Designing a minibinder against a bacterial acetyltransferase

The starting design is a 93-residue minibinder that lays one of its strands alongside a strand of the target, an acetyltransferase from Pseudomonadota. All structures and effects on binding described here are computer predictions, not laboratory measurements.

Target sequence: MLKIIVKFRRFYQVSFSKKIQFLFFTLAKIRVLFFYKYLLKSCGKRNVILKPIFWTPENIAIGDDVIIFNGNRIEAVSEYANTVFSPEIIIESNVSLQQYCHITAAGCLVIGAGTSVLQYVVITDIDHEYESLGISPSLQPLSVKKTKIGKNCFIGAGARILAGTTLGEHCIVGANAVVKGHFPAGCVIAGIPAKIIKRYDPMTNSWCAVDKNKE

Starting design: HDDDDDDFESYFRVRVELDDGDGLKDRILDIYIYDSGDDDDPSAVVKDRNGDFSTPLPATARYERRDGKRYYIVDIYNPDSWTFLEVIIELEN

A model of the two together, with the target as the first chain:
Amino acid sequence: MLKIIVKFRRFYQVSFSKKIQFLFFTLAKIRVLFFYKYLLKSCGKRNVILKPIFWTPENIAIGDDVIIFNGNRIEAVSEYANTVFSPEIIIESNVSLQQYCHITAAGCLVIGAGTSVLQYVVITDIDHEYESLGISPSLQPLSVKKTKIGKNCFIGAGARILAGTTLGEHCIVGANAVVKGHFPAGCVIAGIPAKIIKRYDPMTNSWCAVDKNKE
Amino acid sequence: HDDDDDDFESYFRVRVELDDGDGLKDRILDIYIYDSGDDDDPSAVVKDRNGDFSTPLPATARYERRDGKRYYIVDIYNPDSWTFLEVIIELEN
Repeated sequence: MLKIIVKFRRFYQVSFSKKIQFLFFTLAKIRVLFFYKYLLKSCGKRNVILKPIFWTPENIAIGDDVIIFNGNRIEAVSEYANTVFSPEIIIESNVSLQQYCHITAAGCLVIGAGTSVLQYVVITDIDHEYESLGISPSLQPLSVKKTKIGKNCFIGAGARILAGTTLGEHCIVGANAVVKGHFPAGCVIAGIPAKIIKRYDPMTNSWCAVDKNKE
Repeated sequence: HDDDDDDFESYFRVRVELDDGDGLKDRILDIYIYDSGDDDDPSAVVKDRNGDFSTPLPATARYERRDGKRYYIVDIYNPDSWTFLEVIIELEN
């Protein structure tokens, strides 16, 4: 049995270093209210947004009670290789986005309400075309395939959510997984390439292994 | 028995039920701790249960080892009420 101790304290009772961290989060909330709110395409209430490395806020919509930690790159791509896009990145309410994630979209990319995205995650709806032989893939047009993360997902640290991926509600993505494809609600998804390893069974209220061969 | 499948996640959930305190009575906190096991500090996602969704809270985490025991320490900040929660999780050996 884990031993858990919880200590409640007021601001004045904590150490100097914790006071500084406290003020840092407070300043982040203030920066949203007086600055970021007016840059974002839309911004709900009670958001905490730490400084991104790069973002395109005019194409980003944020709901209520969202926390975005520092160092994220959140880029909506409006133009590439003479093609114009109408991108939007939608971060729904109660999403937690940890440090150093990269979210890149040329279409409409949605992170569903209540989803937790751990650090170093990549989420994109963009790929480069590669089919013209003799031309570098970096010079070929972007392929845009809808990517959507459903409500209440948990995206493990370092996971790569590739273009065209859809996750249903309450999917769990393992750390460092490389995910492409359509996954229904209630999946545990892991590996490189990622596969469903567990499904939620509402009949038994449990998570059951899927098509698992013992090796 | 969740042996090999759990290695890929490198996280665990701790649920904390709060009894008293300014506005924290009957609150349930879900704390998800991700620790790669390397030299990097762990990270924590802290969610305060609220209606149909859990609301995330600002938090930081660290790992400590003292007297042969291992701990995760999660500091949870509430800037709206100027209050602070420290959750100390002693790990089993």

Binder residues Trp82 to Glu90 pair through backbone hydrogen bonds with the target's Lys3 to Phe11. Other binder strands and loops meet the helical stretch from Lys18 to Lys29 and the target loops around Asn94, Ser116 and Phe154. Each trial makes one change to the working design, the best so far.

The binder's Tyr77 rests on the target's helical Gln21, Phe22 and Phe25. Does Y77F improve recognition of the target? No, predicted recognition worsens. Phenylalanine keeps those neighbors, but the binder's Trp82 loses its backbone hydrogen bond to the target's Phe11. The hydroxyl may help seat this region, though the contacts do not show how.

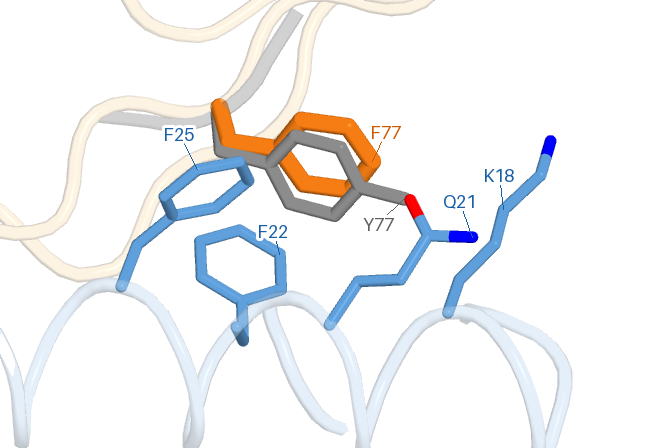
Y77F beside the target's Gln21, Phe22 and Phe25, with the old side chain gray, the new one orange and target residues blue. Only one of the repeated predictions is pictured each time, with dashes for its possible hydrogen bonds; the text goes by what most predictions agree on, which may be fewer bonds.

Glu9, on the binder's first strand, grazes the target's Ile172 and Ala175. How would affinity compare with E9P? Predicted affinity is roughly unchanged. Proline settles against the target's Ile172 and Val188, without evident benefit.

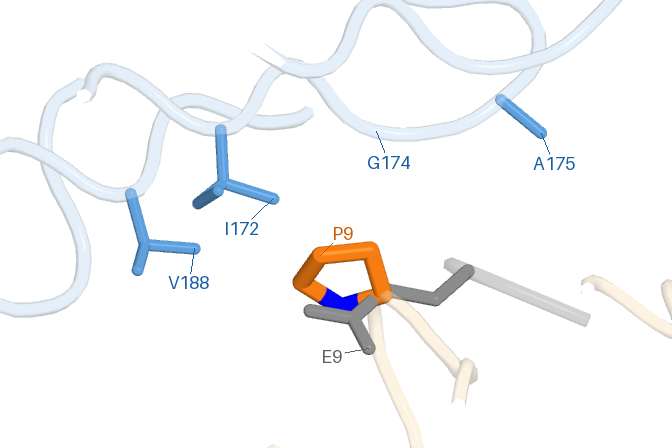
E9P with the target's Ile172, Ala175 and Val188.

Next door, the binder's Phe8 leans on the target's Ile197. Is binding enhanced by F8W? No, it is computed to be essentially unaltered. Tryptophan meets the target's Ile172 instead, apparently trading one hydrophobic contact for another.

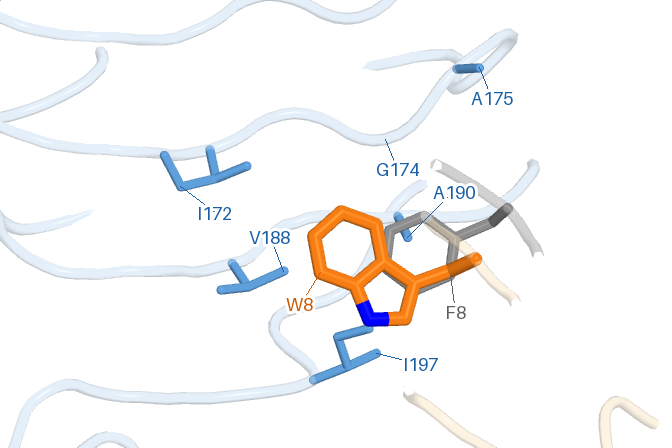
F8W with the target's Ile172 and Ile197.

Ile89, on the binder's pairing strand, only brushes the target's Leu2 and Lys3. Does I89Y strengthen or weaken the complex? It strengthens the modelled complex, and the change is carried forward. Tyrosine lies against the target's Leu2 and Ile4, while the binder's Phe12 and Val16 gain contact with the target's Ile4 and Val6. The larger ring probably helps cover this hydrophobic face of the strand.

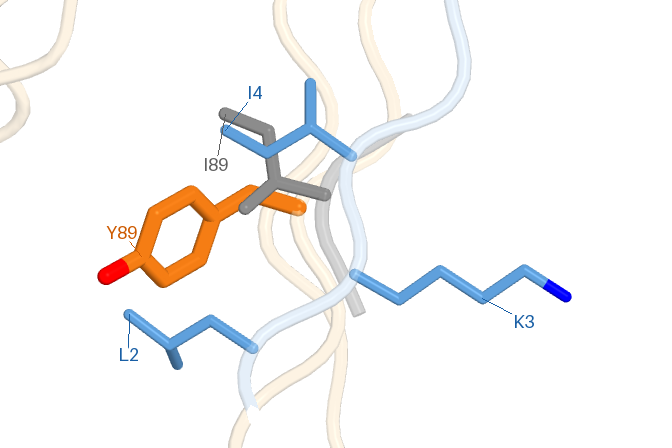
I89Y with the target's Leu2, Lys3 and Ile4.

In the working design, the binder's Asp75 makes only light contact with the target's Lys18. How does D75Q affect binding? It sharply erodes predicted binding. Glutamine skims the target's Lys18 and Gln21. The likely loss is negative charge, which can attract a lysine even without close contact and may offset the binder's nearby Arg62.

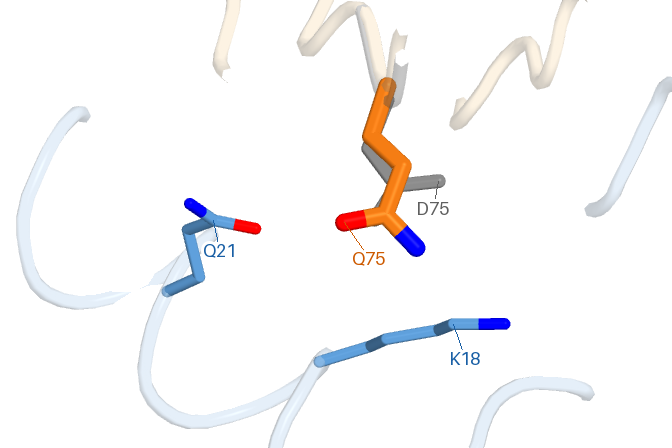
D75Q with the target's Lys18 and Gln21.

The binder's Pro56 nestles against the target's Asp65, Ile67 and Asn94. After P56Y, does the binder hold on more or less avidly? Much less avidly, the prediction suggests. No reliable bound arrangement emerges, so there are no new contacts to read. Tyrosine may be too bulky here, or the backbone may depend on proline's rigidity.

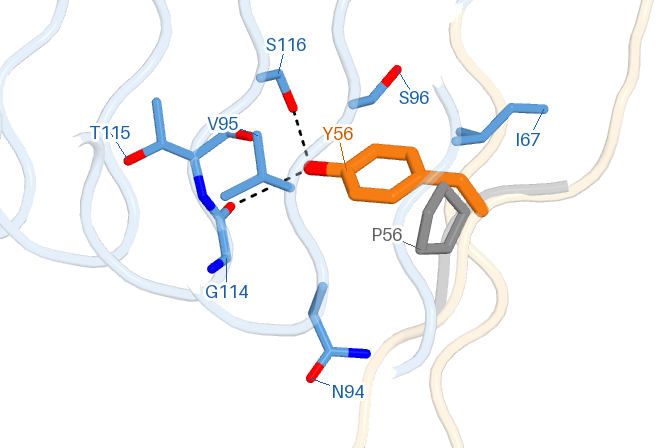
P56Y with the target's Ile67, Asn94 and Ser96.

Lys47, on the binder's third strand, hydrogen-bonds to the target's Ser116 and to the backbone of Asn94 and Gly114. Does K47R improve recognition? Yes, predicted recognition improves, and arginine joins the working design. It keeps those bonds and adds the backbone of the target's Thr115, while the binder's Thr55 gains a hydrogen bond to Asn94. Arginine's broad guanidinium group probably suits this cluster because it can donate to several oxygens at once.

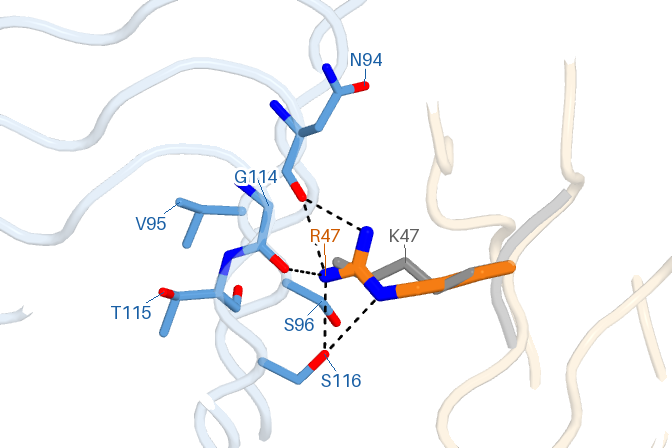
K47R with the target's Asn94, Gly114, Thr115 and Ser116.

The binder's Phe84 pairs its backbone with the target's Arg9 and sets its ring against Arg9, Val14 and Lys18. How would affinity compare with F84V? The expected affinity is comparable. Valine preserves the pairing and touches the target's Val14 and Phe22, so a smaller hydrophobic residue seems sufficient.

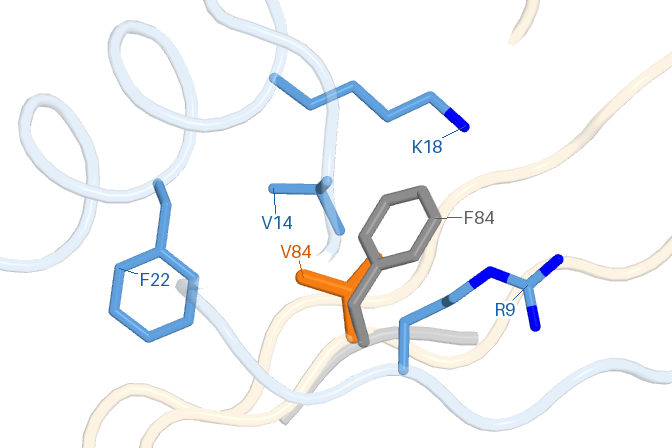
F84V with the target's Arg9, Val14, Lys18 and Phe22.

Leu85, on the same binder strand, sits against the target's Phe8. Does L85I enhance binding? No, modelled binding stays about level. Isoleucine only grazes the target's Val6, Lys7 and Phe8, suggesting that close packing here matters little.

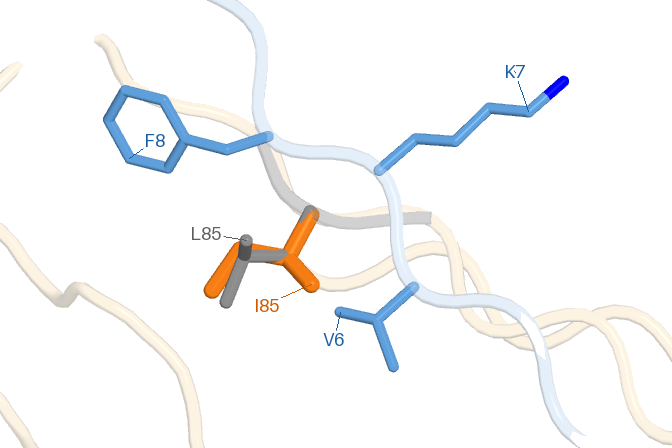
L85I with the target's Val6, Lys7 and Phe8.

Phe53, on the binder's fourth strand, just reaches the target's Asn94. Does F53A strengthen or weaken the complex? Neither, according to the prediction. Alanine makes similarly faint contact, so the ring apparently contributes little.

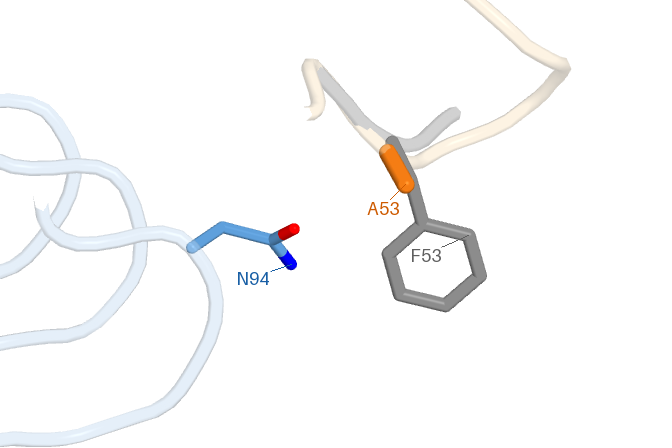
F53A with the target's Asn94.

The binder's Tyr89 now rests on the target's Ile4. What does Y89Q do to binding? It greatly reduces predicted binding. Glutamine still touches Ile4, but farther off the binder's Arg47 and Thr55 lose hydrogen bonds to the target's Thr115 and Asn94. A flexible polar chain probably covers the hydrophobic strand less well than a ring, and may let the binder shift.

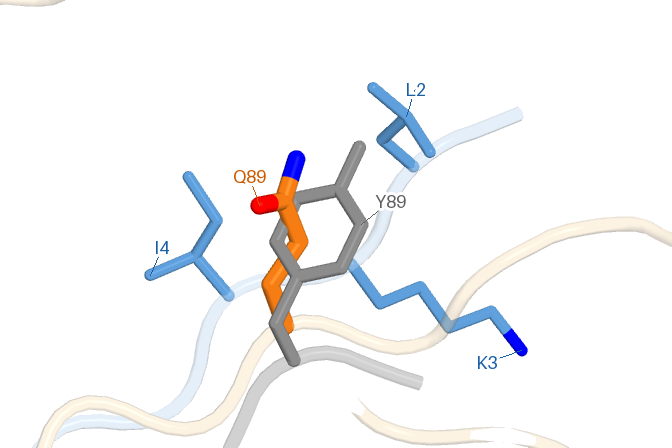
Y89Q with the target's Leu2, Lys3 and Ile4.

The binder's Thr60 lies against Gln21 and Phe25 on the target's helix. After T60I, is the target bound more or less avidly? Apparently neither, as computed binding holds steady. Isoleucine meets the same residues, and this partly polar spot seems to accept either branched side chain.

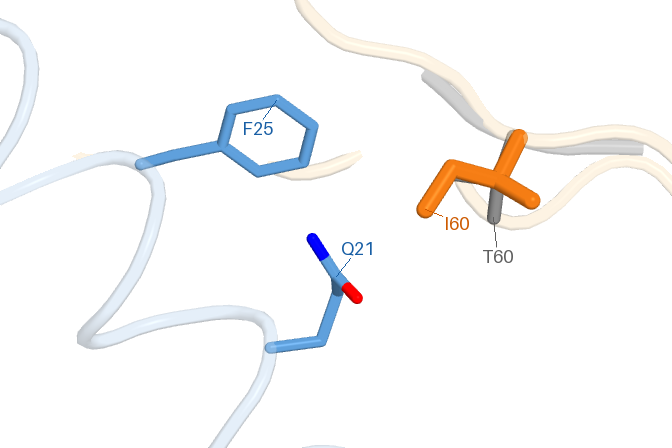
T60I with the target's Gln21 and Phe25.

The binder's Arg47 hydrogen-bonds to the target's Asn94, Gly114, Thr115 and Ser116. Does R47T improve recognition? No, modelled recognition declines. Threonine makes no lasting contact with the target, presumably because it is too short to reach these loops.

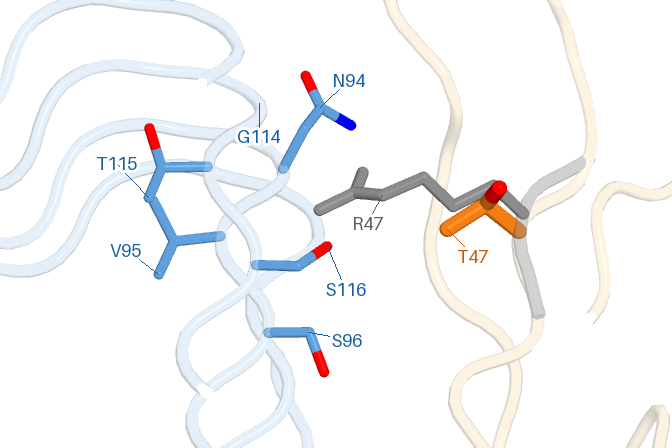
R47T with the target's Asn94, Gly114, Thr115 and Ser116.

Glu17, on the binder's first strand, has only marginal contact with the target's Phe8. How would affinity compare with E17V? Predicted affinity is much the same. Valine stays equally peripheral, which likely explains why losing the charge matters so little.

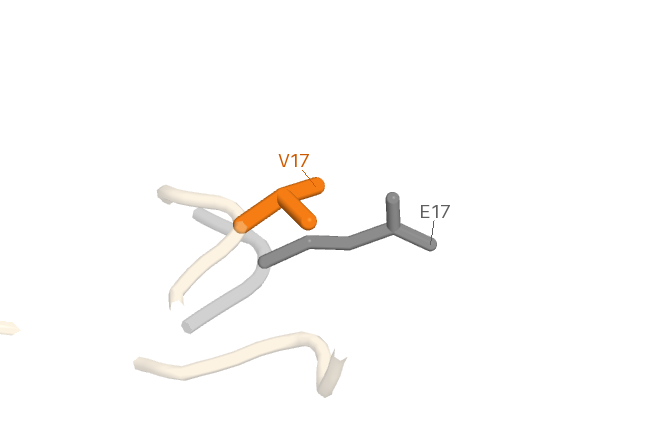
E17V, with no target residue close enough to be drawn.

The binder's Phe53, still in place, brushes the target's Asn94. Is binding enhanced by F53H? No, predicted binding hardly moves. Histidine finds no steady partner, and the binder's Thr55 loses its hydrogen bond to Asn94 at no clear cost. As with alanine, the side chain at this position seems unimportant.

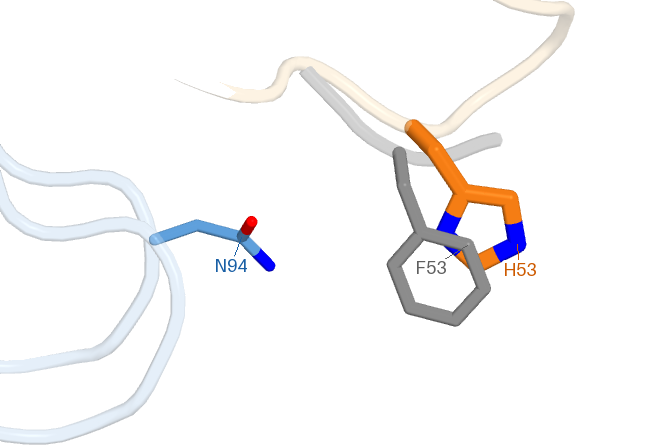
F53H with the target's Asn94.

Arg47 of the binder engages the target's Ser116 and the backbone of Asn94, Gly114 and Thr115. Does R47E strengthen or weaken the complex? It weakens the computed complex. Glutamate retains only the bond to Ser116. Its carboxylate cannot donate hydrogen bonds to backbone carbonyls, so the site probably needs a donor as well as reach.

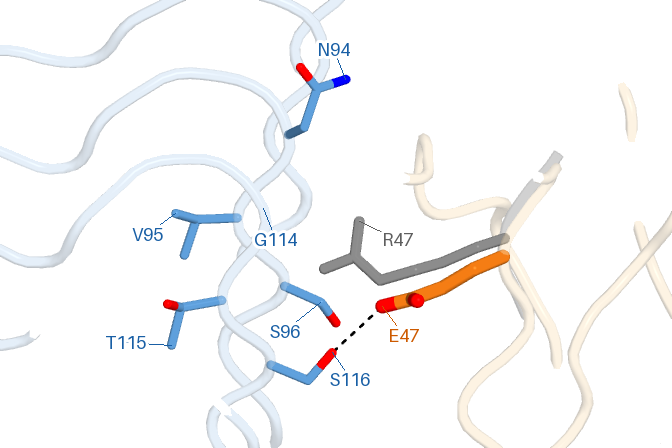
R47E with the target's Asn94, Gly114, Thr115 and Ser116.

The binder's Glu86 pairs its backbone with the target's Lys7 and forms a salt bridge with Lys18. How does E86L affect binding? It severely erodes predicted binding. Leucine keeps the pairing and leans on Lys7, but the salt bridge is gone, and contacts gained elsewhere do not compensate. Together with D75Q, this suggests that the target's Lys18 needs acidic partners.

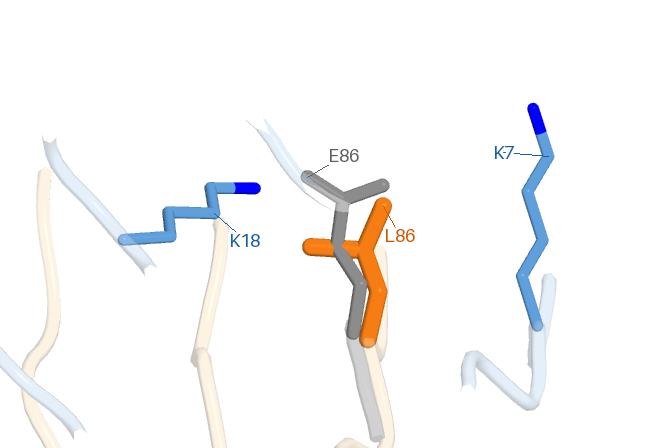
E86L with the target's Lys7 and Lys18.

Pro79, in a binder loop, touches the target's Thr26 and Lys29. After P79L, does the binder hold on more or less avidly? More avidly, by prediction, and the change is kept. Leucine lies against the target's Phe22 and Phe25 instead, and these aromatic rings are probably better partners for a hydrophobic side chain.

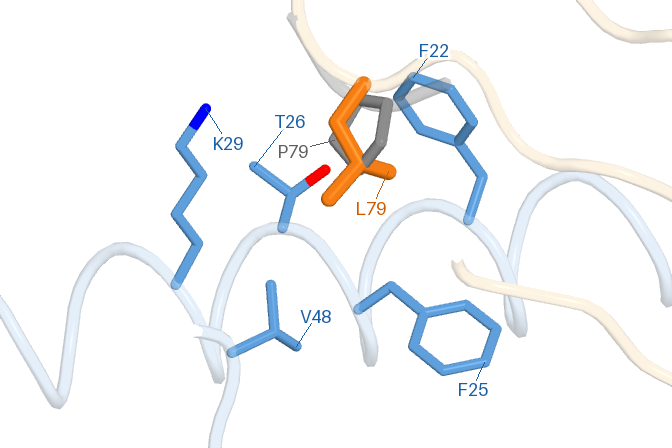
P79L with the target's Phe22, Phe25, Thr26 and Lys29.

The best design overall carries K47R+P79L+I89Y. It is predicted to bind far better than the starting design, with a confidently modelled interface.

Final design: HDDDDDDFESYFRVRVELDDGDGLKDRILDIYIYDSGDDDDPSAVVRDRNGDFSTPLPATARYERRDGKRYYIVDIYNLDSWTFLEVIYELEN

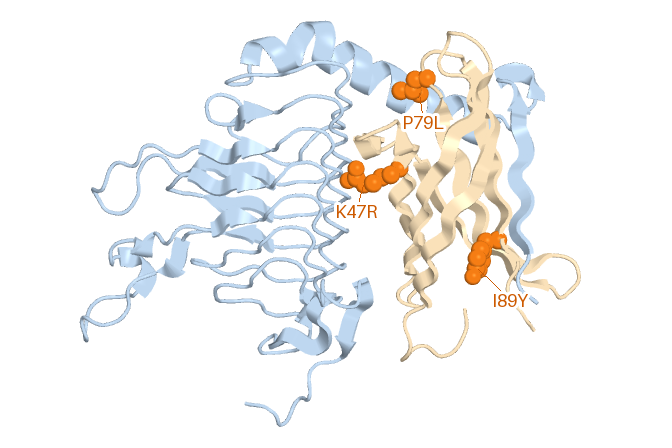
The final complex, with the target pale blue, the binder pale orange and the side chains that differ from the start as orange spheres.

For this target, the predictions favor a binder strand paired along the target's Lys3 to Phe11, with an aromatic residue such as tyrosine at binder position 89 to cover the target's Leu2 and Ile4. Against the helix, they favor tyrosine at binder position 77 and leucine at 79 for the target's Phe22 and Phe25, and acidic residues at 75 and 86 for its Lys18. At the target's loops, they favor proline at binder position 56 and a long hydrogen-bond donor at 47, where arginine does best of those tried.

The predictions argue against neutralizing either acid, placing a bulky ring at binder position 56, a short or acidic residue at 47 or glutamine at 89, and removing the hydroxyl at 77. Binder positions 8, 9, 17, 53, 60, 84 and 85 tolerate the changes tried, with no clear gain in predicted binding.